A binder at this site on N-acetylmannosamine kinase from Eubacteriales faced a chemically mixed surface. A helix lay beside a strand and its connecting loop, placing small alanines, a leucine and aromatic rings among threonines and charged side chains. The problem was to cover the nonpolar parts without depriving the nearby polar groups of water or hydrogen-bonding partners.

The target sequence was: METVNLFGAQRGRAAQAAAWAMEKERFSTQEMANALAVSTPTAITLLRRLEGHGLVQPCGEFSSTGGRKPRAWSACPGARYVVGADITLRHVSLVAVDLSGQVTRTQTRTLAFTRTPAYFRALAAFISELCAELPRQSVLGVGLSIPGIISNGQDLVLRSHALSIQGLRADEFEQYLGLPCRMINDANAGCLAEAWADVSLRDAVYLSLSNSVGSAVLIGRRLYLGHNLRSGEVGHTTLVPGGRPCYCGKSGCVDAYCRAGLLHGHTGGSLKDFFLRLHTGDAALRSVWDAYLDNVAVVVNNLRMMLDCDVILGGYVGRYMDAELAGLRRRAAFRNTFEPDAGYLKACAYKKEAAALGSAIPWIEEYLQTL

The starting design, a 70-residue minibinder, was: SAFERFLERLTDRQLAELEDALVRLLLRYMPPPDADGDDGNRPIRERLMRQIDAVDAQRRRRAAAARRRR

Structure prediction before any mutation:
Amino acid sequence: METVNLFGAQRGRAAQAAAWAMEKERFSTQEMANALAVSTPTAITLLRRLEGHGLVQPCGEFSSTGGRKPRAWSACPGARYVVGADITLRHVSLVAVDLSGQVTRTQTRTLAFTRTPAYFRALAAFISELCAELPRQSVLGVGLSIPGIISNGQDLVLRSHALSIQGLRADEFEQYLGLPCRMINDANAGCLAEAWADVSLRDAVYLSLSNSVGSAVLIGRRLYLGHNLRSGEVGHTTLVPGGRPCYCGKSGCVDAYCRAGLLHGHTGGSLKDFFLRLHTGDAALRSVWDAYLDNVAVVVNNLRMMLDCDVILGGYVGRYMDAELAGLRRRAAFRNTFEPDAGYLKACAYKKEAAALGSAIPWIEEYLQTL
Amino acid sequence: SAFERFLERLTDRQLAELEDALVRLLLRYMPPPDADGDDGNRPIRERLMRQIDAVDAQRRRRAAAARRRR
């Protein structure tokens, strides 16, 4: 059982019990006692405490194989929810996430970002629509995935190039949503979602191949944010000295070679159509893709050489990497000094919902700590 | 503008109701994204957002004036 959460905080016994129970369909008191390395009387006390919060309930008995029938318990992940919101320039994606981390509802709508009351009221109405059938007062808060640099307190957008803003505060959302809000960078959110799904993931880079290139760095199952909150700015590292101009004022940045627009620009802004045509044999798009993969192979090999960890391919392009991973692995393996393969490369487990789901995780962990 | 002058004649309750109605109407023009992203309703969405912002501005002006009289 993991006793330290994704933010480095030591879980108390009730938090450990709740987190463990939320991973089970059914369990016995003895199973919880064994998993937590506590006595049976202690596990009974923990179960009664969790039941008092509505987080577990009795659910009959297990079948016996020769002895007395143990009592069965089940978790109640729907006792609380978090709204995750992925804010992009042109769309808002919402998820409702229960305490087990399961996405129980998802909706996406076209809404161009503006820092105006109309935007915030539309977002509030959209969230209210998502939450209409959830139990009253079950929503802990709203996680906001935002492209850009987010303060350590999760309450301030220091700068967002994608949204053309700086100084955006969480309370600007809260006054319209009527719910507490916390903000997180979109690549960091995607990384948290991957680490939540895979307890064995300890050290990794989540490479977000979206309309801009970003990354998140996970070390010891915790995000590394950097001294100035700029860890993972891989998009502004130099791929080709003297190469293509970058919007940041420099030339040759990874972003200028690996942003998703270089692909979907060939298909009218549709990445789905790009991959559909690619996989049905379009030779021109295959040539575009091969050149793109050659550039990504340099980037992921550099990350492997620098950090010696797994690299997870996420973001808009990462959603399509399950079918293309072998080709990227061959290119990366050719460049690798130490290893004959690129087994460290992985396709993301969460696709469209990754950033929204990841924005909810801080809320779940904080709630567990209150137990 | 004529719209802004119209808003000056409404009560506080009427302004709140109008803003809520405009938001509900805007939601009807916020479709799920498609492959192309343009559904032909961008001008309508932009107009509704400007109208909502104008109602909000009027409500803020009235709230400020009320605080000064107290």
């Amino acid at each position: 059982m993991e006793t330290v959460n994704l933010f480095g905080a030591q879980r108390g016994r009730a938090a450990q019990a709740a987190a463990w129970a939320m991973e089970k369909e059914r369990f016995s008191t003895q199973e919880m006692a064994n998993a937590l390395a506590v006595s049976t009387p202690t596990a009974i006390t923990l179960l009664r405490r969790l039941e008092g919060h509505g987080l577990v309930q009795p659910c009959g008995e297990f079948s016996s194989t020769g002895g007395r029938k143990p009592r069965a318990w089940s978790a109640c992940p729907g006792a609380r929810y978090v709204v995750g919101a992925d804010i992009t320039l042109r769309h808002v994606s919402l998820v409702a996430v229960d305490l087990s981390g399961q996405v129980t509802r998802t909706q996406t709508r076209t809404l161009a970002f503006t820092r105006t009351p109309a935007y915030f009221r539309a977002l509030a109405a959209f969230i209210s629509e998502l939450c209409a059938e959830l139990p009253r007062q079950s929503v802990l808060g709203v996680g906001l995935s935002i492209p850009g640099i987010i303060s350590n307190g999760q309450d301030l957008v220091l700068r967002s190039h994608a949204l053309s803003i700086q100084g955006l505060r969480a309370d600007e959302f809260e006054q319209y949503l009527g719910l507490p809000c916390r903000m997180i960078n979109d690549a960091n959110a995607g990384c948290l979602a991957e680490a939540w799904a895979d307890v064995s993931l300890r050290d990794a880079v989540y490479l977000s191949l979206s309309n801009s290139v970003g990354s998140a760095v996970l070390i010891g199952r915790r995000l590394y944010l950097g001294h100035n909150l700029r860890s993972g700015e891989v998009g502004h590292t130099t791929l080709v000295p003297g190469g293509r101009p970058c919007y940041c004022g420099k030339s040759g940045c990874v972003d200028a070679y690996c942003r998703a627009g270089l692909l979907h620009g060939h298909t009218g802004g549709s990445l789905k159509d790009f991959f559909l045509r690619l996989h049905t044999g379009d030779a021109a798009l295959r040539s575009v893709w091969d050149a793109y993969l050659d550039n990504v192979a340099v980037v992921v090999n550099n990350l492997r050489m620098m950090l010696d960890c797994d690299v997870i391919l996420g973001g808009y392009v990462g959603r399509y990497m399950d079918a293309e991973l072998a080709g990227l692995r061959r290119r990366a393996a050719f460049r690798n000094t130490f290893e004959p393969d690129a087994g460290y490369l992985k396709a993301c487990a969460y696709k469209k919902e990754a950033a929204a789901l990841g924005s909810a995780i801080p809320w779940i962990e904080e709630y567990l700590q209150t137990l | 503008s004529a719209f802004e002058r119209f808003l000056e004649r409404l009560t506080d309750r009427q302004l709140a109701e109008l803003e809520d109605a405009l938001v509900r109407l805007l939601l009807r023009y916020m479709p799920p994204p498609d492959a192309d992203g343009d559904d032909g309703n961008r001008p309508i969405r932009e107009r509704l957002m400007r109208q909502i912002d104008a109602v909000d501005a009027q409500r803020r002006r009235r709230a400020a004036a009320a605080r000064r009289r107290r």

Every structure and every statement about binding here came from computation, not from experiment. Each candidate was made from the best design so far, called the parent, and compared with it.

## Candidate 1: M30D and R60E

In the starting design, the binder's loop residue Met30 lay against the target's Arg109 and Leu111 and formed a backbone hydrogen bond with Arg109. The binder's Arg60, in its third helix, hydrogen-bonded to the target's Tyr176. M30D and R60E made both positions acidic.

The candidate scored far below the parent and was dropped. The model could not place it reliably on the target. A carboxylate beside Leu111 would probably be costly to desolvate, but the Tyr176 partner had changed too, so neither replacement could be singled out.

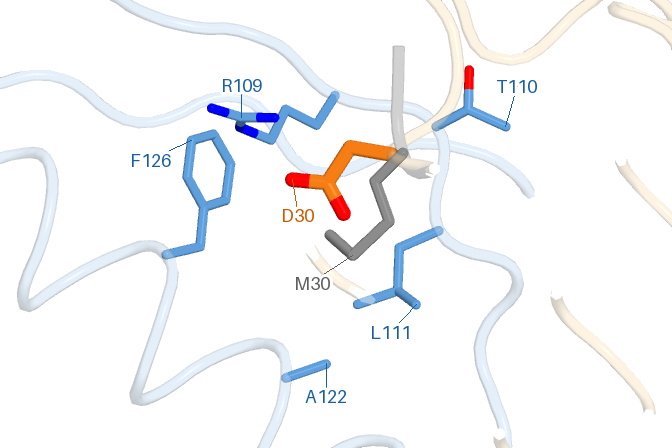
M30D, overlaid on the parent's pose near target Arg109, Leu111 and Phe126, with the old side chain in gray, the new one in orange and target residues in blue. These views use one predicted model apiece and draw its polar contacts as dashes; a bond that most other predictions lack is treated as absent in the text.

## Candidate 2: M30R

M30R alone put a long, positively charged side chain where methionine had touched the target's Arg109 and Leu111.

The predicted effect was strongly negative, and the parent stayed. Again no trustworthy binding arrangement emerged. Arginine's carbon chain can resemble methionine's, but its charged tip probably suited neither the nonpolar Leu111 nor the positive Arg109.

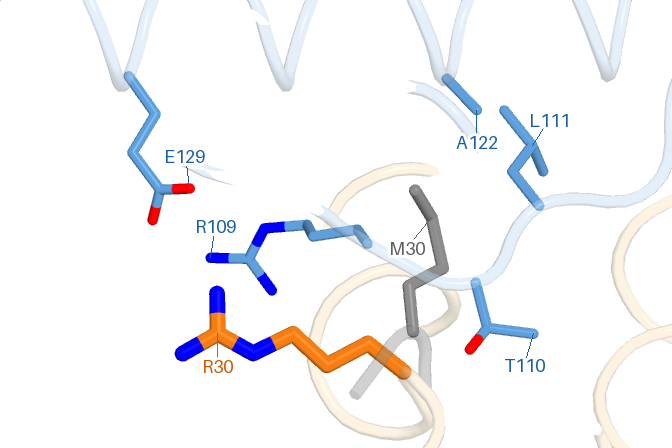
M30R, superimposed on the parent's pose beside target Arg109, Leu111 and Glu129.

## Candidate 3: E19D and M49F

E19D shortened a glutamate in the binder's second helix that rested against the target's Arg121 and formed a salt bridge with it. M49F put an aromatic ring in the third helix, where methionine contacted the target's Leu111, Ala118 and Tyr119.

By the model, this candidate was much less likely to bind, and it was set aside. Its position on the target was uncertain. A rigid ring may not have fitted where flexible methionine did, or aspartate, with its shorter reach and lower helix propensity, may have been responsible.

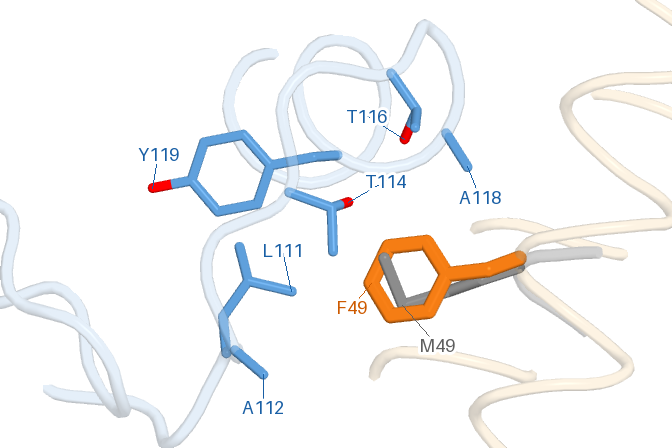
M49F among target Leu111, Ala118 and Tyr119.

## Candidate 4: D53N

The binder's Asp53, in the third helix, touched the target's Thr116 and Ala118, hydrogen-bonding to Thr116 and to the backbone of Ala118. D53N exchanged its carboxylate for an amide of nearly the same size.

The candidate scored far above the parent and took its place. Asn53 made the same contacts, so these alone did not explain the gain. Plausibly, a neutral amide supplied the hydrogen bonds at a lower cost for shedding water.

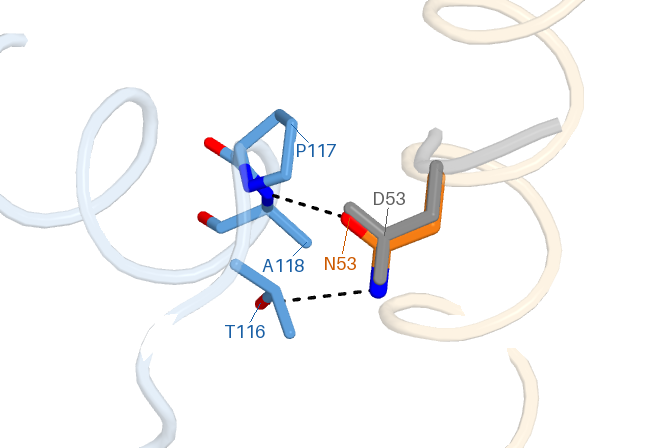
D53N next to target Thr116, Pro117 and Ala118.

## Candidate 5: M30E

In the new parent, the binder's Met30 touched the target's Arg109, Thr110 and Leu111 and retained its backbone hydrogen bond. M30E introduced an acid with a longer reach than aspartate.

The result was a large negative predicted effect, and the replacement was discarded. No dependable pose was found. Although glutamate could in principle pair with Arg109, charges of both signs had now fared badly here, suggesting that nonpolar contact mattered more.

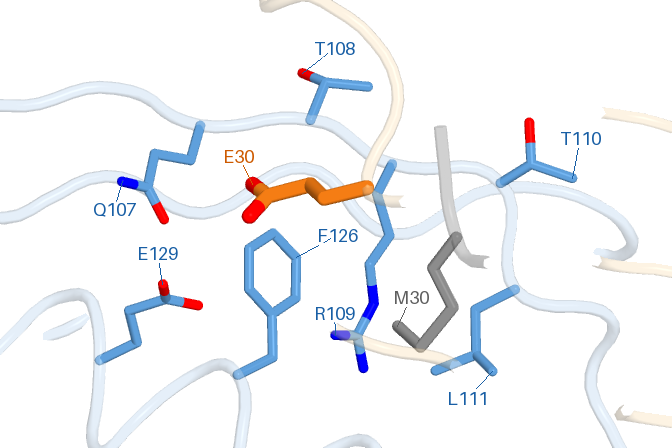
M30E near target Arg109, Thr110, Leu111 and Phe126.

## Candidate 6: P33L

The binder's Pro33 sat in the loop against the target's strand residues His91 and Thr108. P33L substituted a larger, more mobile nonpolar side chain.

The model judged binding much less likely, so proline stayed. Leu33 touched the same target residues, leaving the drop unexplained by contacts. Proline restricts backbone rotation and may have helped hold the loop in a suitable shape.

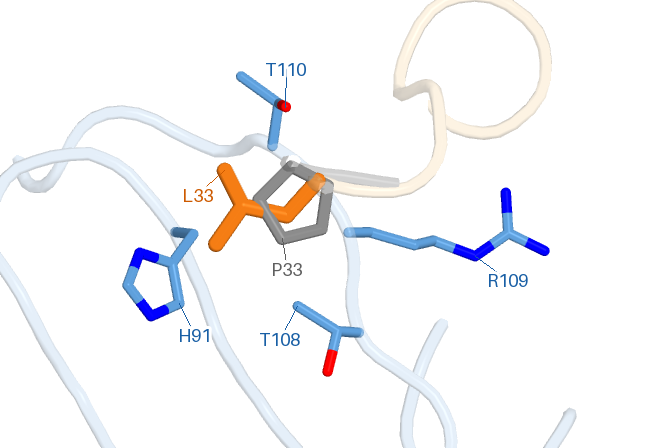
P33L beside target His91 and Thr108.

## Candidate 7: N53R

N53R placed a long cation where the binder's asparagine hydrogen-bonded to the target's Thr116 and the Ala118 backbone.

This candidate fell far below the parent and was not kept. The model gave it no reliable placement. Arginine was probably too long for this close approach, and its side chain cannot accept a hydrogen bond from a backbone NH, as aspartate and asparagine can.

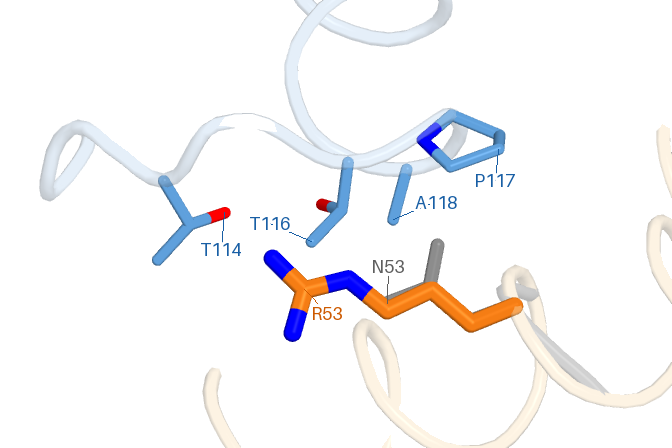
N53R, laid over the parent's pose near target Thr116, Pro117 and Ala118.

## Candidate 8: V23I and P32D

V23I added a carbon to the binder's Val23, which leaned on the target's Arg121 from the second helix. P32D replaced a loop proline that only grazed the target's Thr108, Arg109 and Thr110.

Together they had a strongly negative predicted effect, and neither was carried forward. Ile23 still met Arg121, while Asp32 brushed only Thr108. These small contact changes explained little. Crowding at position 23 or a looser loop could each have contributed.

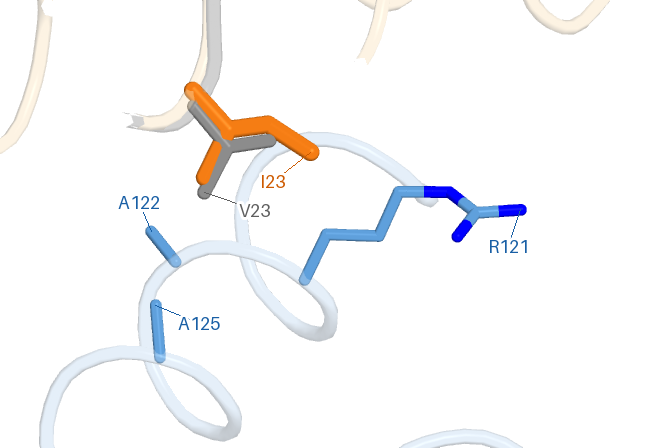
V23I facing target Arg121, Ala122 and Ala125.

## Candidate 9: V23L

V23L changed only the binder's valine against the target's Arg121, lengthening the side chain and moving its branch point outward.

It scored far below the parent, which was retained. The model could not settle on a convincing complex. Since leucine generally suits helices, a lack of room against the target seemed the likelier cause. That also fitted the isoleucine candidate, although its second replacement clouded the comparison.

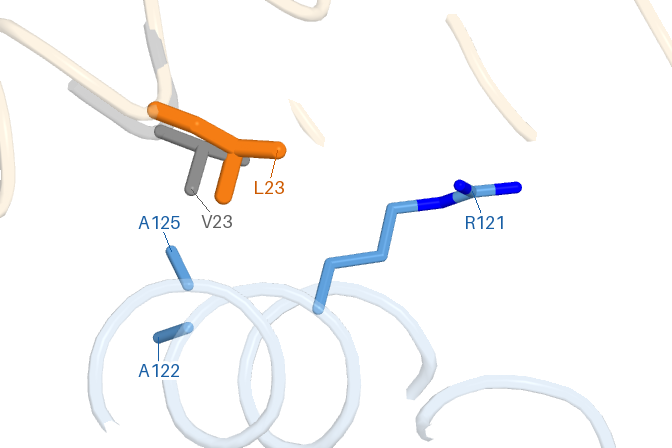
V23L alongside target Arg121, Ala122 and Ala125.

## Candidate 10: E19V and R59M

E19V removed the binder's glutamate that touched and formed a salt bridge with the target's Arg121. R59M neutralized an arginine in the binder's third helix that lay near that same positive charge.

By the model, the candidate was more likely to bind, and it became the parent. Val19 kept contact with Arg121 without the salt bridge, and Met59 barely reached it. Relief of charge repulsion may have helped, as may valine's nonpolar contact, but their contributions could not be separated.

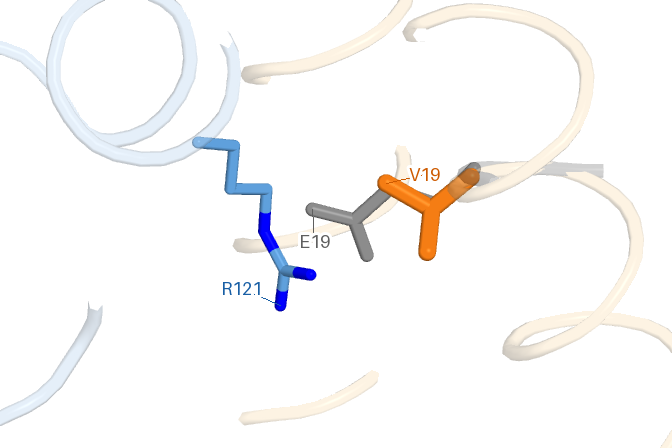
E19V beside target Arg121.

## Candidate 11: P31N

The binder's Pro31 used its backbone to hydrogen-bond with the target's Thr110, including a backbone-to-backbone link. P31N opened this loop position to more conformations and added a polar side chain.

The predicted effect was large and positive, making this the next parent. Asn31 preserved the bonds to Thr110. Nearby, the binder's Leu27 gained side-chain contact with the target's Arg109, and Met30 reached the target's Phe126. Removing the proline ring may have let the loop seat these neighbors more closely.

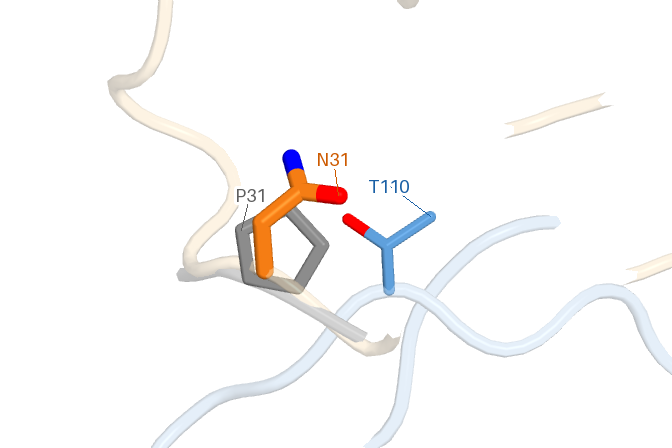
P31N next to target Thr110.

## Candidate 12: M30L and N53M

M30L put a branched side chain where the binder's methionine now touched the target's Arg109, Thr110, Leu111 and Phe126. N53M replaced the amide bonded to the target's Thr116 and Ala118 with a nonpolar chain.

The pair scored far below the parent and was dropped. Leu30 kept its other contacts but missed Phe126, while Met53 lost the hydrogen bonds and scarcely met Ala118. The binder's Asp56 gained contact with the target's Arg121, but its Arg45 and Met49 lost contact with Thr110 and Leu111, respectively. Either replacement could have loosened the fit.

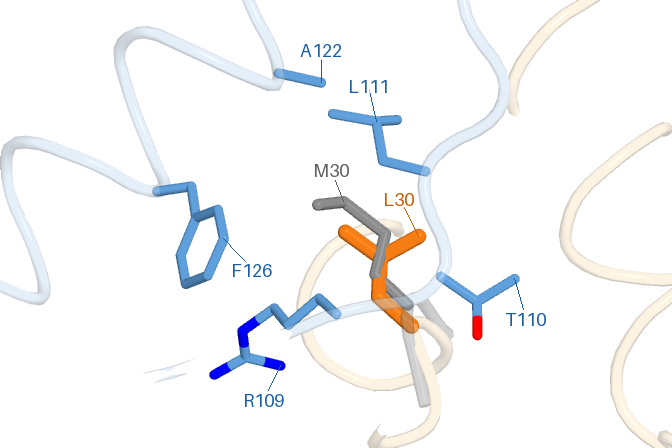
M30L near target Arg109, Leu111 and Phe126.

## Candidate 13: R45E

The binder's Arg45, in the third helix, rested against the target's Thr110. R45E shortened it and reversed its charge.

Binding became much less likely, by the model, and arginine was kept. Glu45 hardly touched Thr110. The binder's Met30 also lost side-chain contact with the target's Arg109 and Phe126, and Met49 parted from Leu111. Arg45 may therefore have supported the fit of the surrounding interface.

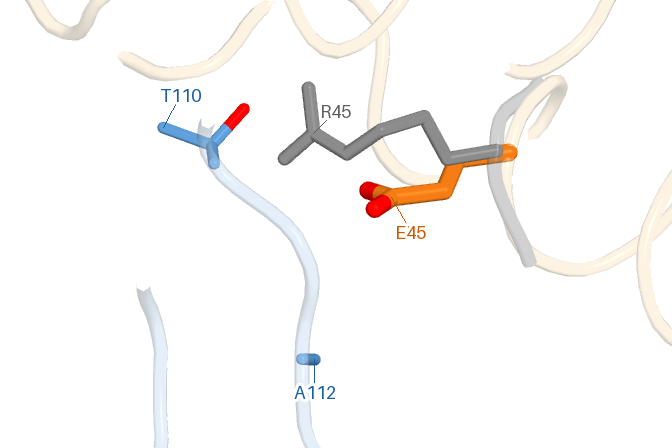
R45E near target Thr110 and Ala112.

## The final design

Candidate 11 was the best overall, carrying E19V, P31N, D53N and R59M. It scored far above the starting design, and its predicted interface was confident.

Its sequence was: SAFERFLERLTDRQLAELVDALVRLLLRYMNPPDADGDDGNRPIRERLMRQINAVDAQMRRRAAAARRRR

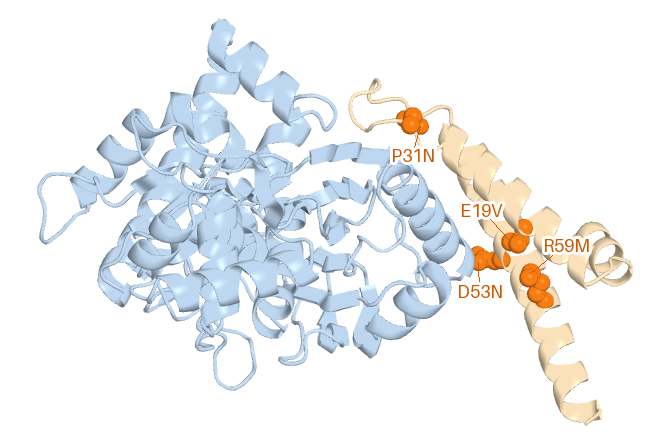
The final complex, with the target in pale blue, the binder in pale orange and side chains that differ from the start as orange spheres.

## What the predictions favored

The predictions favored nonpolar binder side chains between the target's strand and helix: Leu27 against Ala125 and Phe126, Met30 against Leu111 and Phe126, and Met49 against Leu111, Ala118 and Tyr119. Along the strand, they favored backbone hydrogen bonds to Arg109 and Thr110, with asparagine rather than proline at binder position 31, proline at 33 and arginine at 45.

Binder position 53 did best with a small, neutral amide bonded to the target's Thr116 and Ala118. Around the target's Arg121, the favored arrangement was a compact Val23, a salt bridge from Asp56, and uncharged residues at 19 and 59, tested only together.

The clearest things to avoid were charge at binder position 30, leucine at 23 or 33, arginine at 53 and glutamate at 45.